The target is a DH domain-containing protein from Thoracicalcarea.

Target sequence: MEMVNATDARYRLTECLLAGERRYLASVRSLEHVYGTPLRKLSSISAEEHRQLFTGIQPVCSVSAMLISKLESTLDTWDSETTRVGGLFSKQLIHQYEEYLKFHQTARRLYRQKQATDEEFVEFCRLRRGAAKHTLDALLLLPIPSDGDILTPQLMLSNMLWPAI

Starting minibinder: MSERDKRAIELFSLMNADAIRIQKLNNEMFDYPEGSPEAKEKMRQIKETIDELADLAEELAEV

Here is the predicted structure of the unmutated complex.
């Protein structure tokens, strides 16, 4: 199976998308486990502030998990003549990306405010960085590609994948 | 490589360029006060680019 599909550019692209989406979902889930849940216990963070920082994460994780499932099924049933990969990128998926951008605007502004004014928050985030591999600010950007260092968002293709093809 | 494969790769490339443009516009919007004319213009361009991305995704579904 894989030997026959090795020259199929669409199959290889789909494999790369799956691998990237798996890494992405793992990173976003760590955002909740390493930062989100523990921050509920910080006395300087109100319930509304916690919501503004994290409410957009669960919908993204849910959509990413569904995309991973679709990618796995597509690869398992691959037929070089009949398989279509475009259905993986629905308008619903793109709408979730738009909703995340709105969430991100609010979350990033609040993060910067807390980082500038709340020593307890700053110290907490510093202590958690080792477990998360990334800062909270960096993890909030994962669904959005960055200048010069492009990550694979759940709705977007990775530059690492396209240049390699 | 088939014509279908070439088109799929081209569409993915266009979609990726749109994603990069959206991120760039998003970052530039933070250079301006919330609600300013400049920030509103960036938001409009983001929306337009998302609409283009959605159209590309629909075309990709046929490939």
């Amino acid at each position: 199976m894989e030997m026959v599909n090795a020259t199929d550019a669409r199959y290889r692209l789909t494999e790369c998308l799956l691998a990237g989406e798996r890494r992405y979902l793992a990173s976003v889930r760590s955002l909740e486990h390493v930062y989100g849940t523990p921050l509920r216990k910080l006395s300087s963070i109100s319930a509304e502030e916690h919501r503004q920082l994290f409410t957009g994460i669960q919908p993204v994780c849910s959509v990413s998990a569904m995309l991973i499932s679709k990618l796995e099924s597509t690869l398992d049933t691959w037929d070089s003549e009949t398989t279509r990969v475009g259905g993986l990128f629905s308008k619903q998926l793109i709408h979730q990306y738009e909703e995340y951008l709105k969430f991100h605007q609010t979350a990033r502004r609040l993060y910067r405010q807390k980082q500038a004014t709340d020593e307890e928050f700053v110290e907490f985030c510093r202590l958690r960085r080792g477990a998360a591999k990334h800062t909270l600010d960096a993890l909030l950007l994962l669904p959005i590609p960055s200048d010069g260092d492009i990550l694979t968002p759940q709705l977007m293709l990775s530059n690492m994948l396209w240049p390699a093809i | 490589m088939s014509e279908r494969d070439k088109r799929a790769i081209e569409l993915f490339s266009l979609m990726n360029a749109d994603a990069i443009r959206i991120q760039k516009l998003n970052n530039e919007m933070f250079d301006y006060p919330e609600g300013s004319p400049e920030a509103k213009e960036k938001m409009r361009q983001i929306k337009e680019t998302i609409d283009e991305l959605a159209d590309l995704a629909e075309e990709l579904a046929e490939v």

Every structure and binding outcome described here is a computational prediction, with no measurement behind it.

The first mutant, I9Y, alters a position in the binder's first helix that has no stable target contact. It is predicted to be tolerated, and the starting design remains the parent. The tyrosine lies against target W162 while binder I22 loses target L101, so one contact may offset the other.

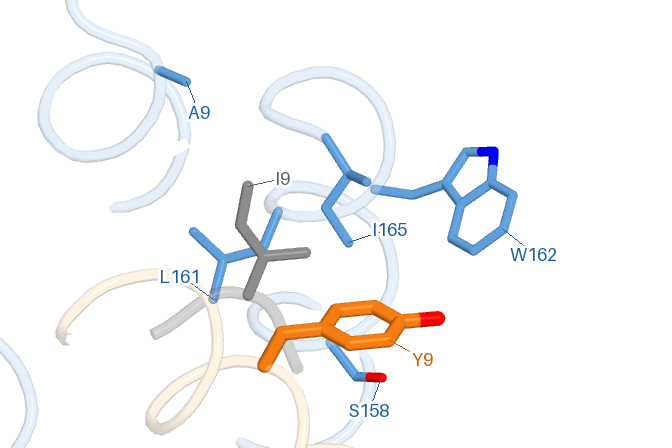
I9Y near target S158, L161 and W162, with the old side chain in gray, the new one in orange and target residues in blue. The close-ups each come from a single predicted structure, whose polar contacts are dashed; some don't hold up in repeat predictions, and the text doesn't count them.

M1L replaces the binder's N-terminal methionine, which only grazes target A9. The mutant ranks level with the parent and is not kept. Leucine finds no lasting partner, and the salt bridge between binder D5 and target R10 disappears, suggesting that this end contributes little.

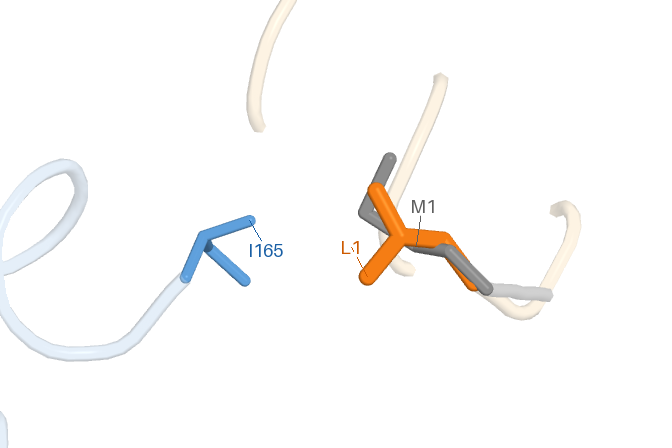
M1L and target I165, with the old binder superimposed on the new pose.

Near the end of the second helix, E62S changes a residue whose backbone hydrogen-bonds to target R84. The prediction is neutral, leaving the parent in place. Serine only brushes R84, so the bond appears dispensable.

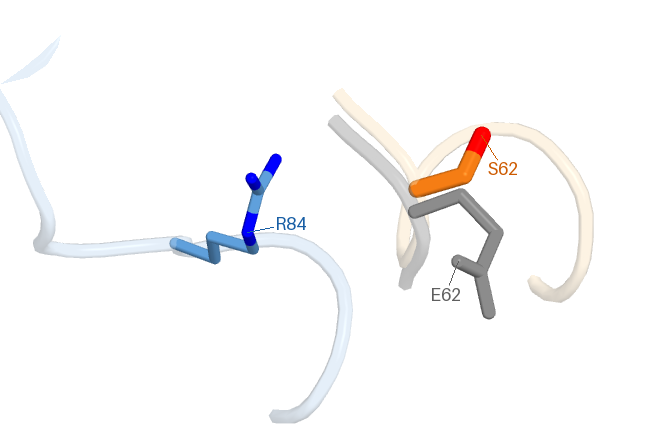
E62S beside target R84.

Y32W enlarges an aromatic residue in the binder's loop that is in marginal contact with target R109. The ranking hardly moves, and the tyrosine stays. Tryptophan is just as distant a neighbor of R109, so its larger ring probably adds little interface.

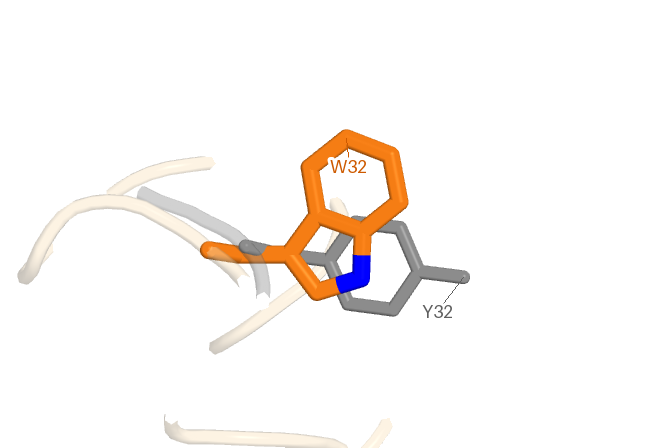
Y32W, with no target residue near enough to be drawn.

N26H falls in the first helix, where asparagine lightly touches target L101, H104, Q105 and I144. The result is a large predicted gain, and this mutant becomes the parent. Histidine packs against all of these residues and hydrogen-bonds to H104, although the bridge from binder D5 to target R10 is lost. A flat ring with polar nitrogens probably suits a site that mixes aliphatic and polar side chains, filling space that asparagine leaves open.

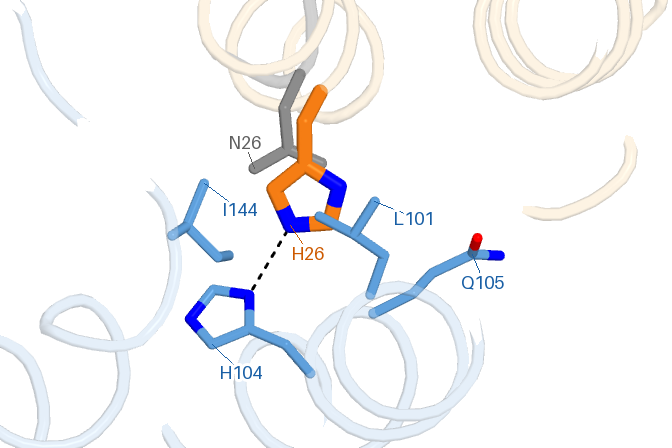
N26H among target L101, H104, Q105 and I144.

One helical turn further on, F30D replaces a ring that rests against target Q105, R108 and R109. It ranks lower and is discarded. Aspartate forms salt bridges with target R108 and R112 but gives up the packing. Exposed charge pairs compete with water, and here they seem a poor substitute for a ring covering the long arginine and glutamine side chains.

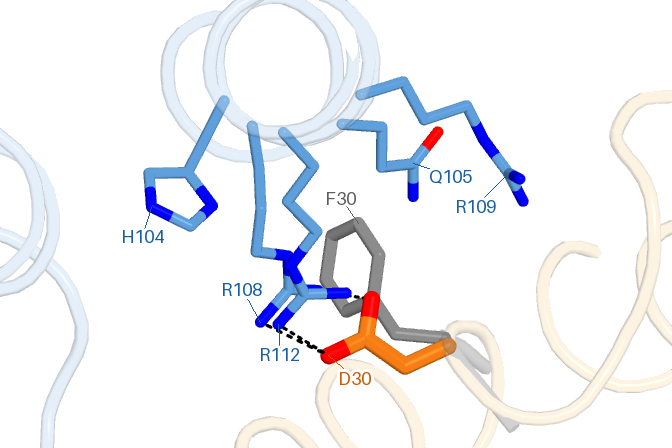
F30D with target H104, Q105, R108, R109 and R112.

R4H/E34Q changes binder R4, which lies near the like charges of target R10 and R84, and binder E34, which leans on target R109. The pair is predicted to be tolerated and is not carried forward. Histidine makes no stable contact and glutamine stays against R109. Elsewhere, the backbone of binder M29 hydrogen-bonds to R109, and binder Q23 loses target I144. Any benefit from easing the repulsion is not evident in this combination.

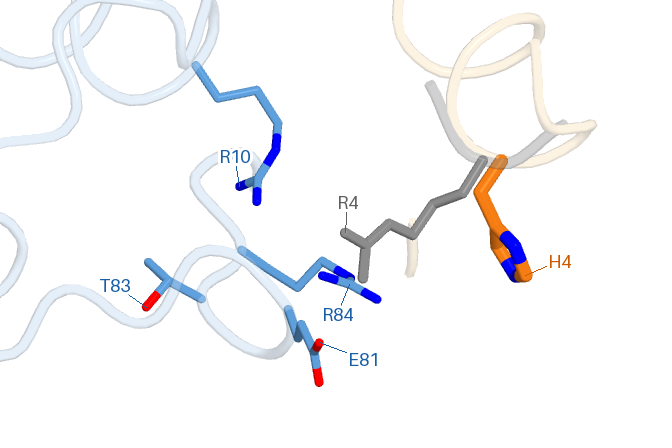
R4H near target R10, E81, T83 and R84.

Q23R/H26D alters both Q23, which packs along the target loop of I144, P145 and S146, and the histidine bonded to target H104. A predicted loss follows, so the parent stands. Arginine keeps the loop packing and hydrogen-bonds to the backbone of I144 and P145. Aspartate bonds to target H104 and Q105 but no longer packs on Q105 or I144. Losing the ring may outweigh the added hydrogen bonds, though neither mutation can be blamed alone.

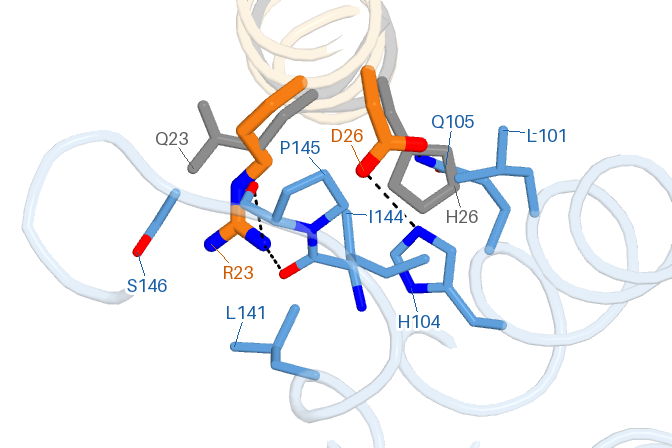
Q23R/H26D with target L101, H104, Q105, I144, P145 and S146.

I20N puts a polar side chain at a first-helix position without a consistent target partner. It ranks alongside the parent and is set aside. Asparagine skims target P145, S146, D147 and L155, probably too loosely to matter.

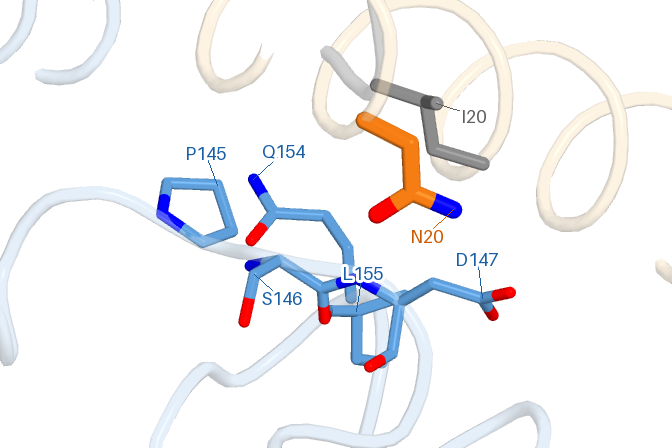
I20N near target P145, S146, D147 and L155.

I50A shortens a second-helix residue that packs against target E98. It is predicted to be strongly damaging and is dropped. Alanine still meets E98, so the contacts alone do not explain the size of the loss. Binder D51 now approaches the like charge of E98, while binder A54 and F30 reach target I94 and R112, respectively. Isoleucine's bulk may be needed to seat the helix or support the binder's fold.

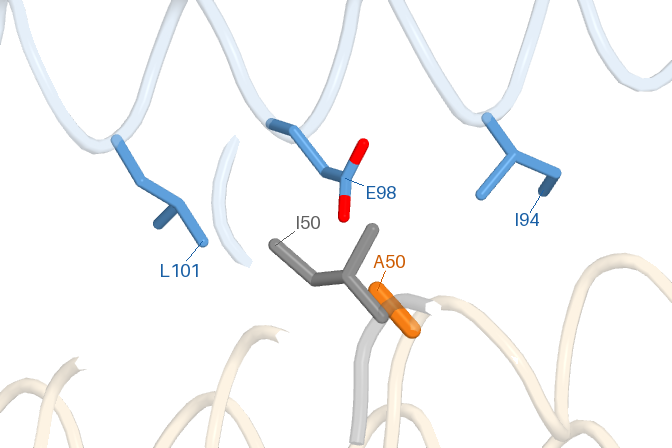
I50A facing target I94, E98 and L101.

I20Y tests a large ring in place of the isoleucine that has no stable target contact. No gain or loss is predicted, and the parent is retained. Tyrosine only grazes target I150. Together with I20N, this suggests a permissive position at the edge of the interface.

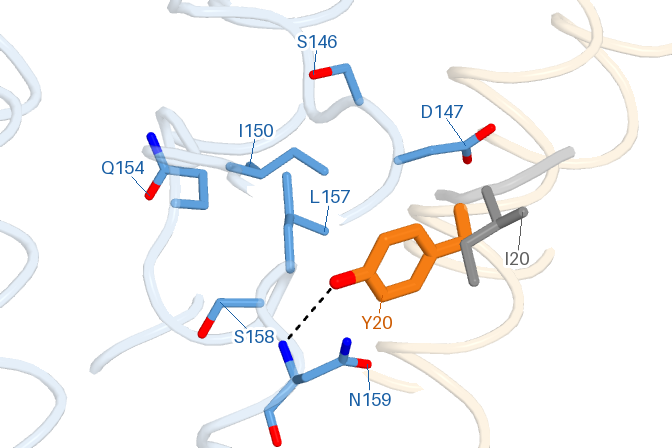
I20Y near target S146, D147, I150 and L157.

F12L/Q23S shrinks two first-helix residues: F12, which contacts target F89 and L157, and Q23, which lies along target I144 to S146. The combination is predicted to be advantageous and becomes the parent. Leucine keeps only F89 and serine only P145, while binder E58 stops packing on target K91. These reduced contacts do not explain the gain. Smaller side chains may let the helix settle more easily, but their separate effects are unknown.

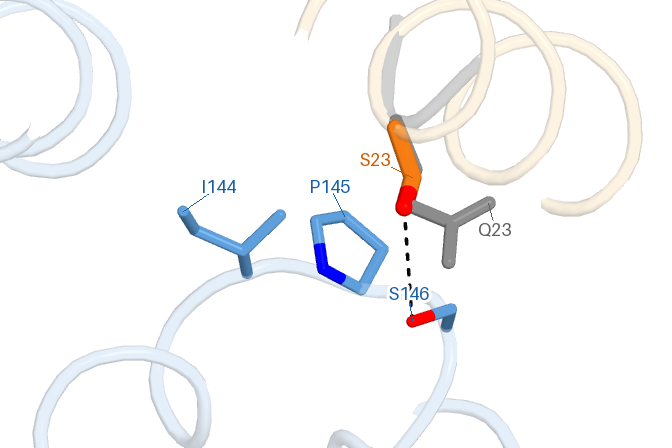
Q23S beside target I144, P145 and S146.

H26L replaces the histidine that, in this parent, packs on target L101, H104 and I144 and hydrogen-bonds to H104. The mutant ranks far lower, and histidine is kept. Leucine still touches H104 and I144 but loses L101 and the hydrogen bond, and the salt bridge from binder K47 to target E98 also breaks. New contacts elsewhere, including a hydrogen bond from binder N27 to target R108, do not compensate. The comparison with asparagine and leucine suggests that this site needs close packing and polar bonding together.

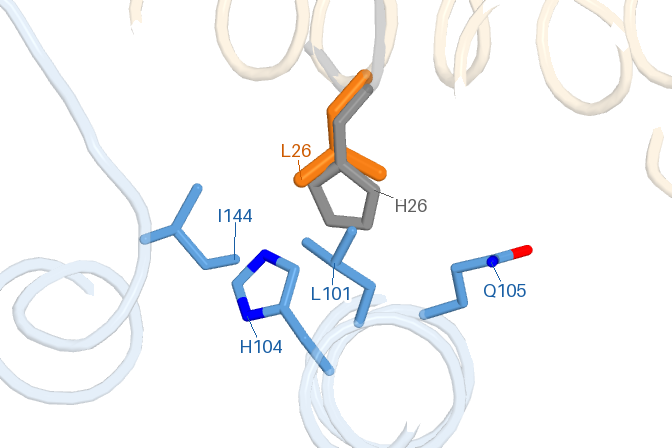
H26L among target L101, H104, Q105 and I144.

E58R reverses the charge of a second-helix residue that forms a salt bridge with target K91. It is predicted to be tolerated, though it does not displace the parent. Arginine has no stable contact, and binder A57 loses target F89. The bridge is probably worth little, as is common for exposed ion pairs.

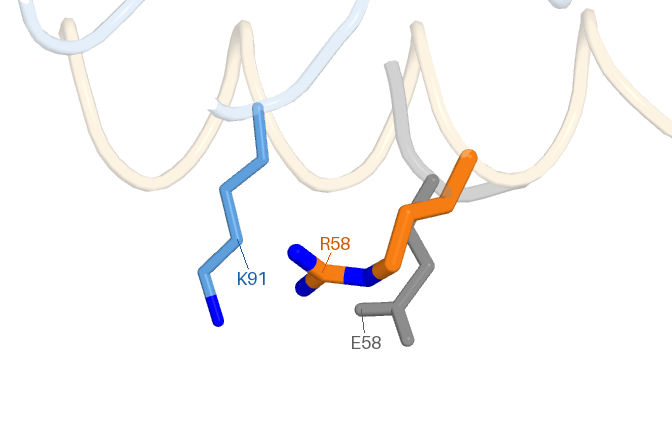
E58R near target K91.

D18S removes a charge from a first-helix position with no regular target contact. The rank is essentially unchanged, and aspartate stays. Serine is likewise unengaged, which probably accounts for the result. Elsewhere, binder N16 gains target L155 and binder A57 loses target F89.

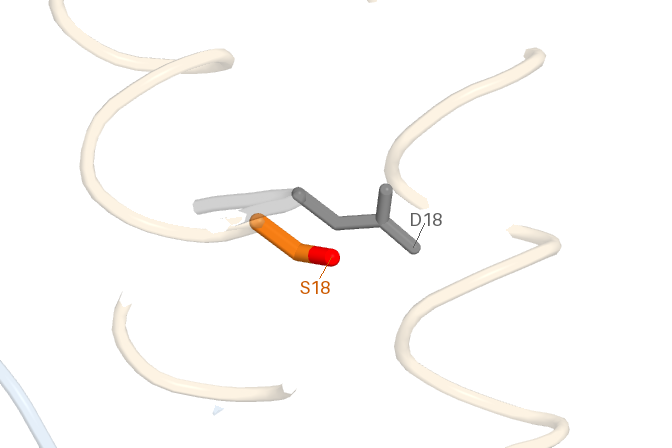
D18S, with no target residue within drawing range.

A19F enlarges a first-helix alanine that just reaches target P145. The mutant ranks higher and is adopted as the parent. Phenylalanine packs against target Y97 and P145, and binder L53 gains target I94 and Y97, although binder H26 loses target I144. Aromatic rings pair well with tyrosine and proline, and this one probably fills a hydrophobic gap between the target's helix and loop.

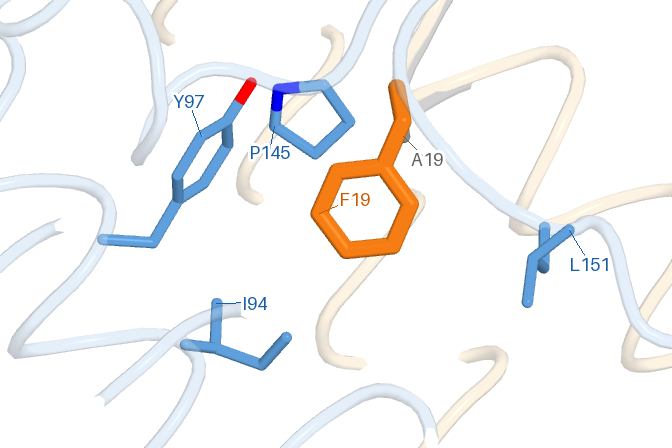
A19F among target I94, Y97, P145 and L151.

E34R reverses the charge of the binder loop residue resting on target R109. Its predicted effect is neutral, and it is not adopted. Arginine keeps that packing and hydrogen-bonds to target T106, but brings a positive charge close to R109, and binder R4 again nears target R84. The new bond and the repulsion may roughly cancel.

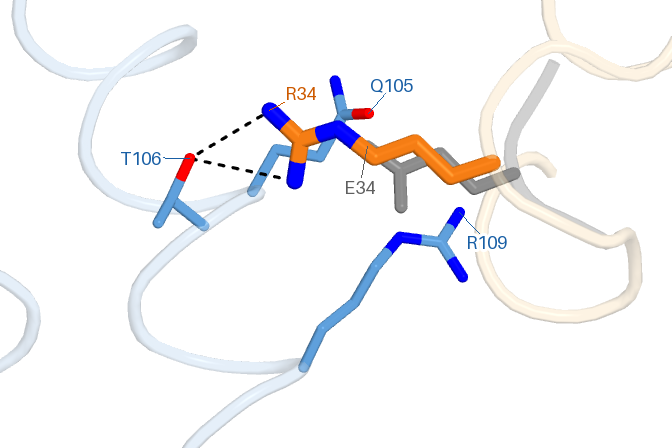
E34R with target Q105, T106 and R109.

The best design carries F12L/A19F/Q23S/N26H. It ranks far higher than the starting design, and its interface is predicted with confidence.

Final sequence: MSERDKRAIELLSLMNADFIRISKLHNEMFDYPEGSPEAKEKMRQIKETIDELADLAEELAEV

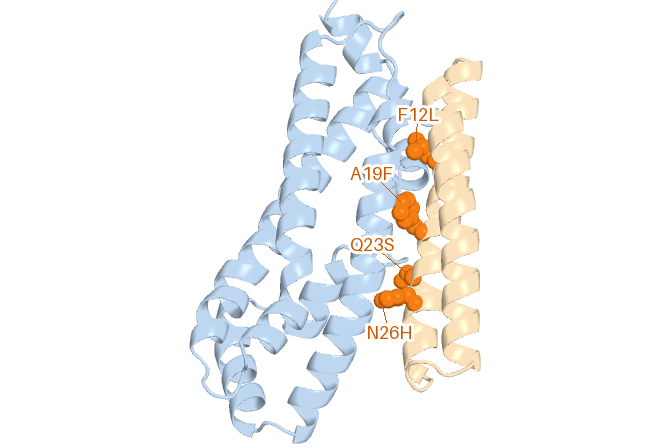
The final complex, with the target in pale blue, the binder in pale orange and the side chains that differ from the start as orange spheres.

The predictions favor a binder that packs closely along the target helix running from I94 to R112 and reaches the neighboring loop at P145. Binder position 26 does best with histidine, which covers target L101, H104 and Q105 while hydrogen-bonding to H104. Position 19 favors an aromatic ring against target Y97 and P145, position 30 a ring across target Q105, R108 and R109, and position 50 a bulky hydrophobic residue beside target E98. Leucine at 12, against target F89, and serine at 23, bonded to the backbone of target P145 in the final model, are favored as a pair.

The changes to avoid, according to the predictions, are leucine at binder position 26, aspartate there combined with arginine at 23, alanine at 50, and exchanging the ring at 30 for an aspartate salt bridge. The substitutions tried at binder positions 1, 4, 9, 18, 20, 32, 34, 58 and 62 make little predicted difference, which suggests that side-chain fit at the center of this site matters more than charge pairing around its rim.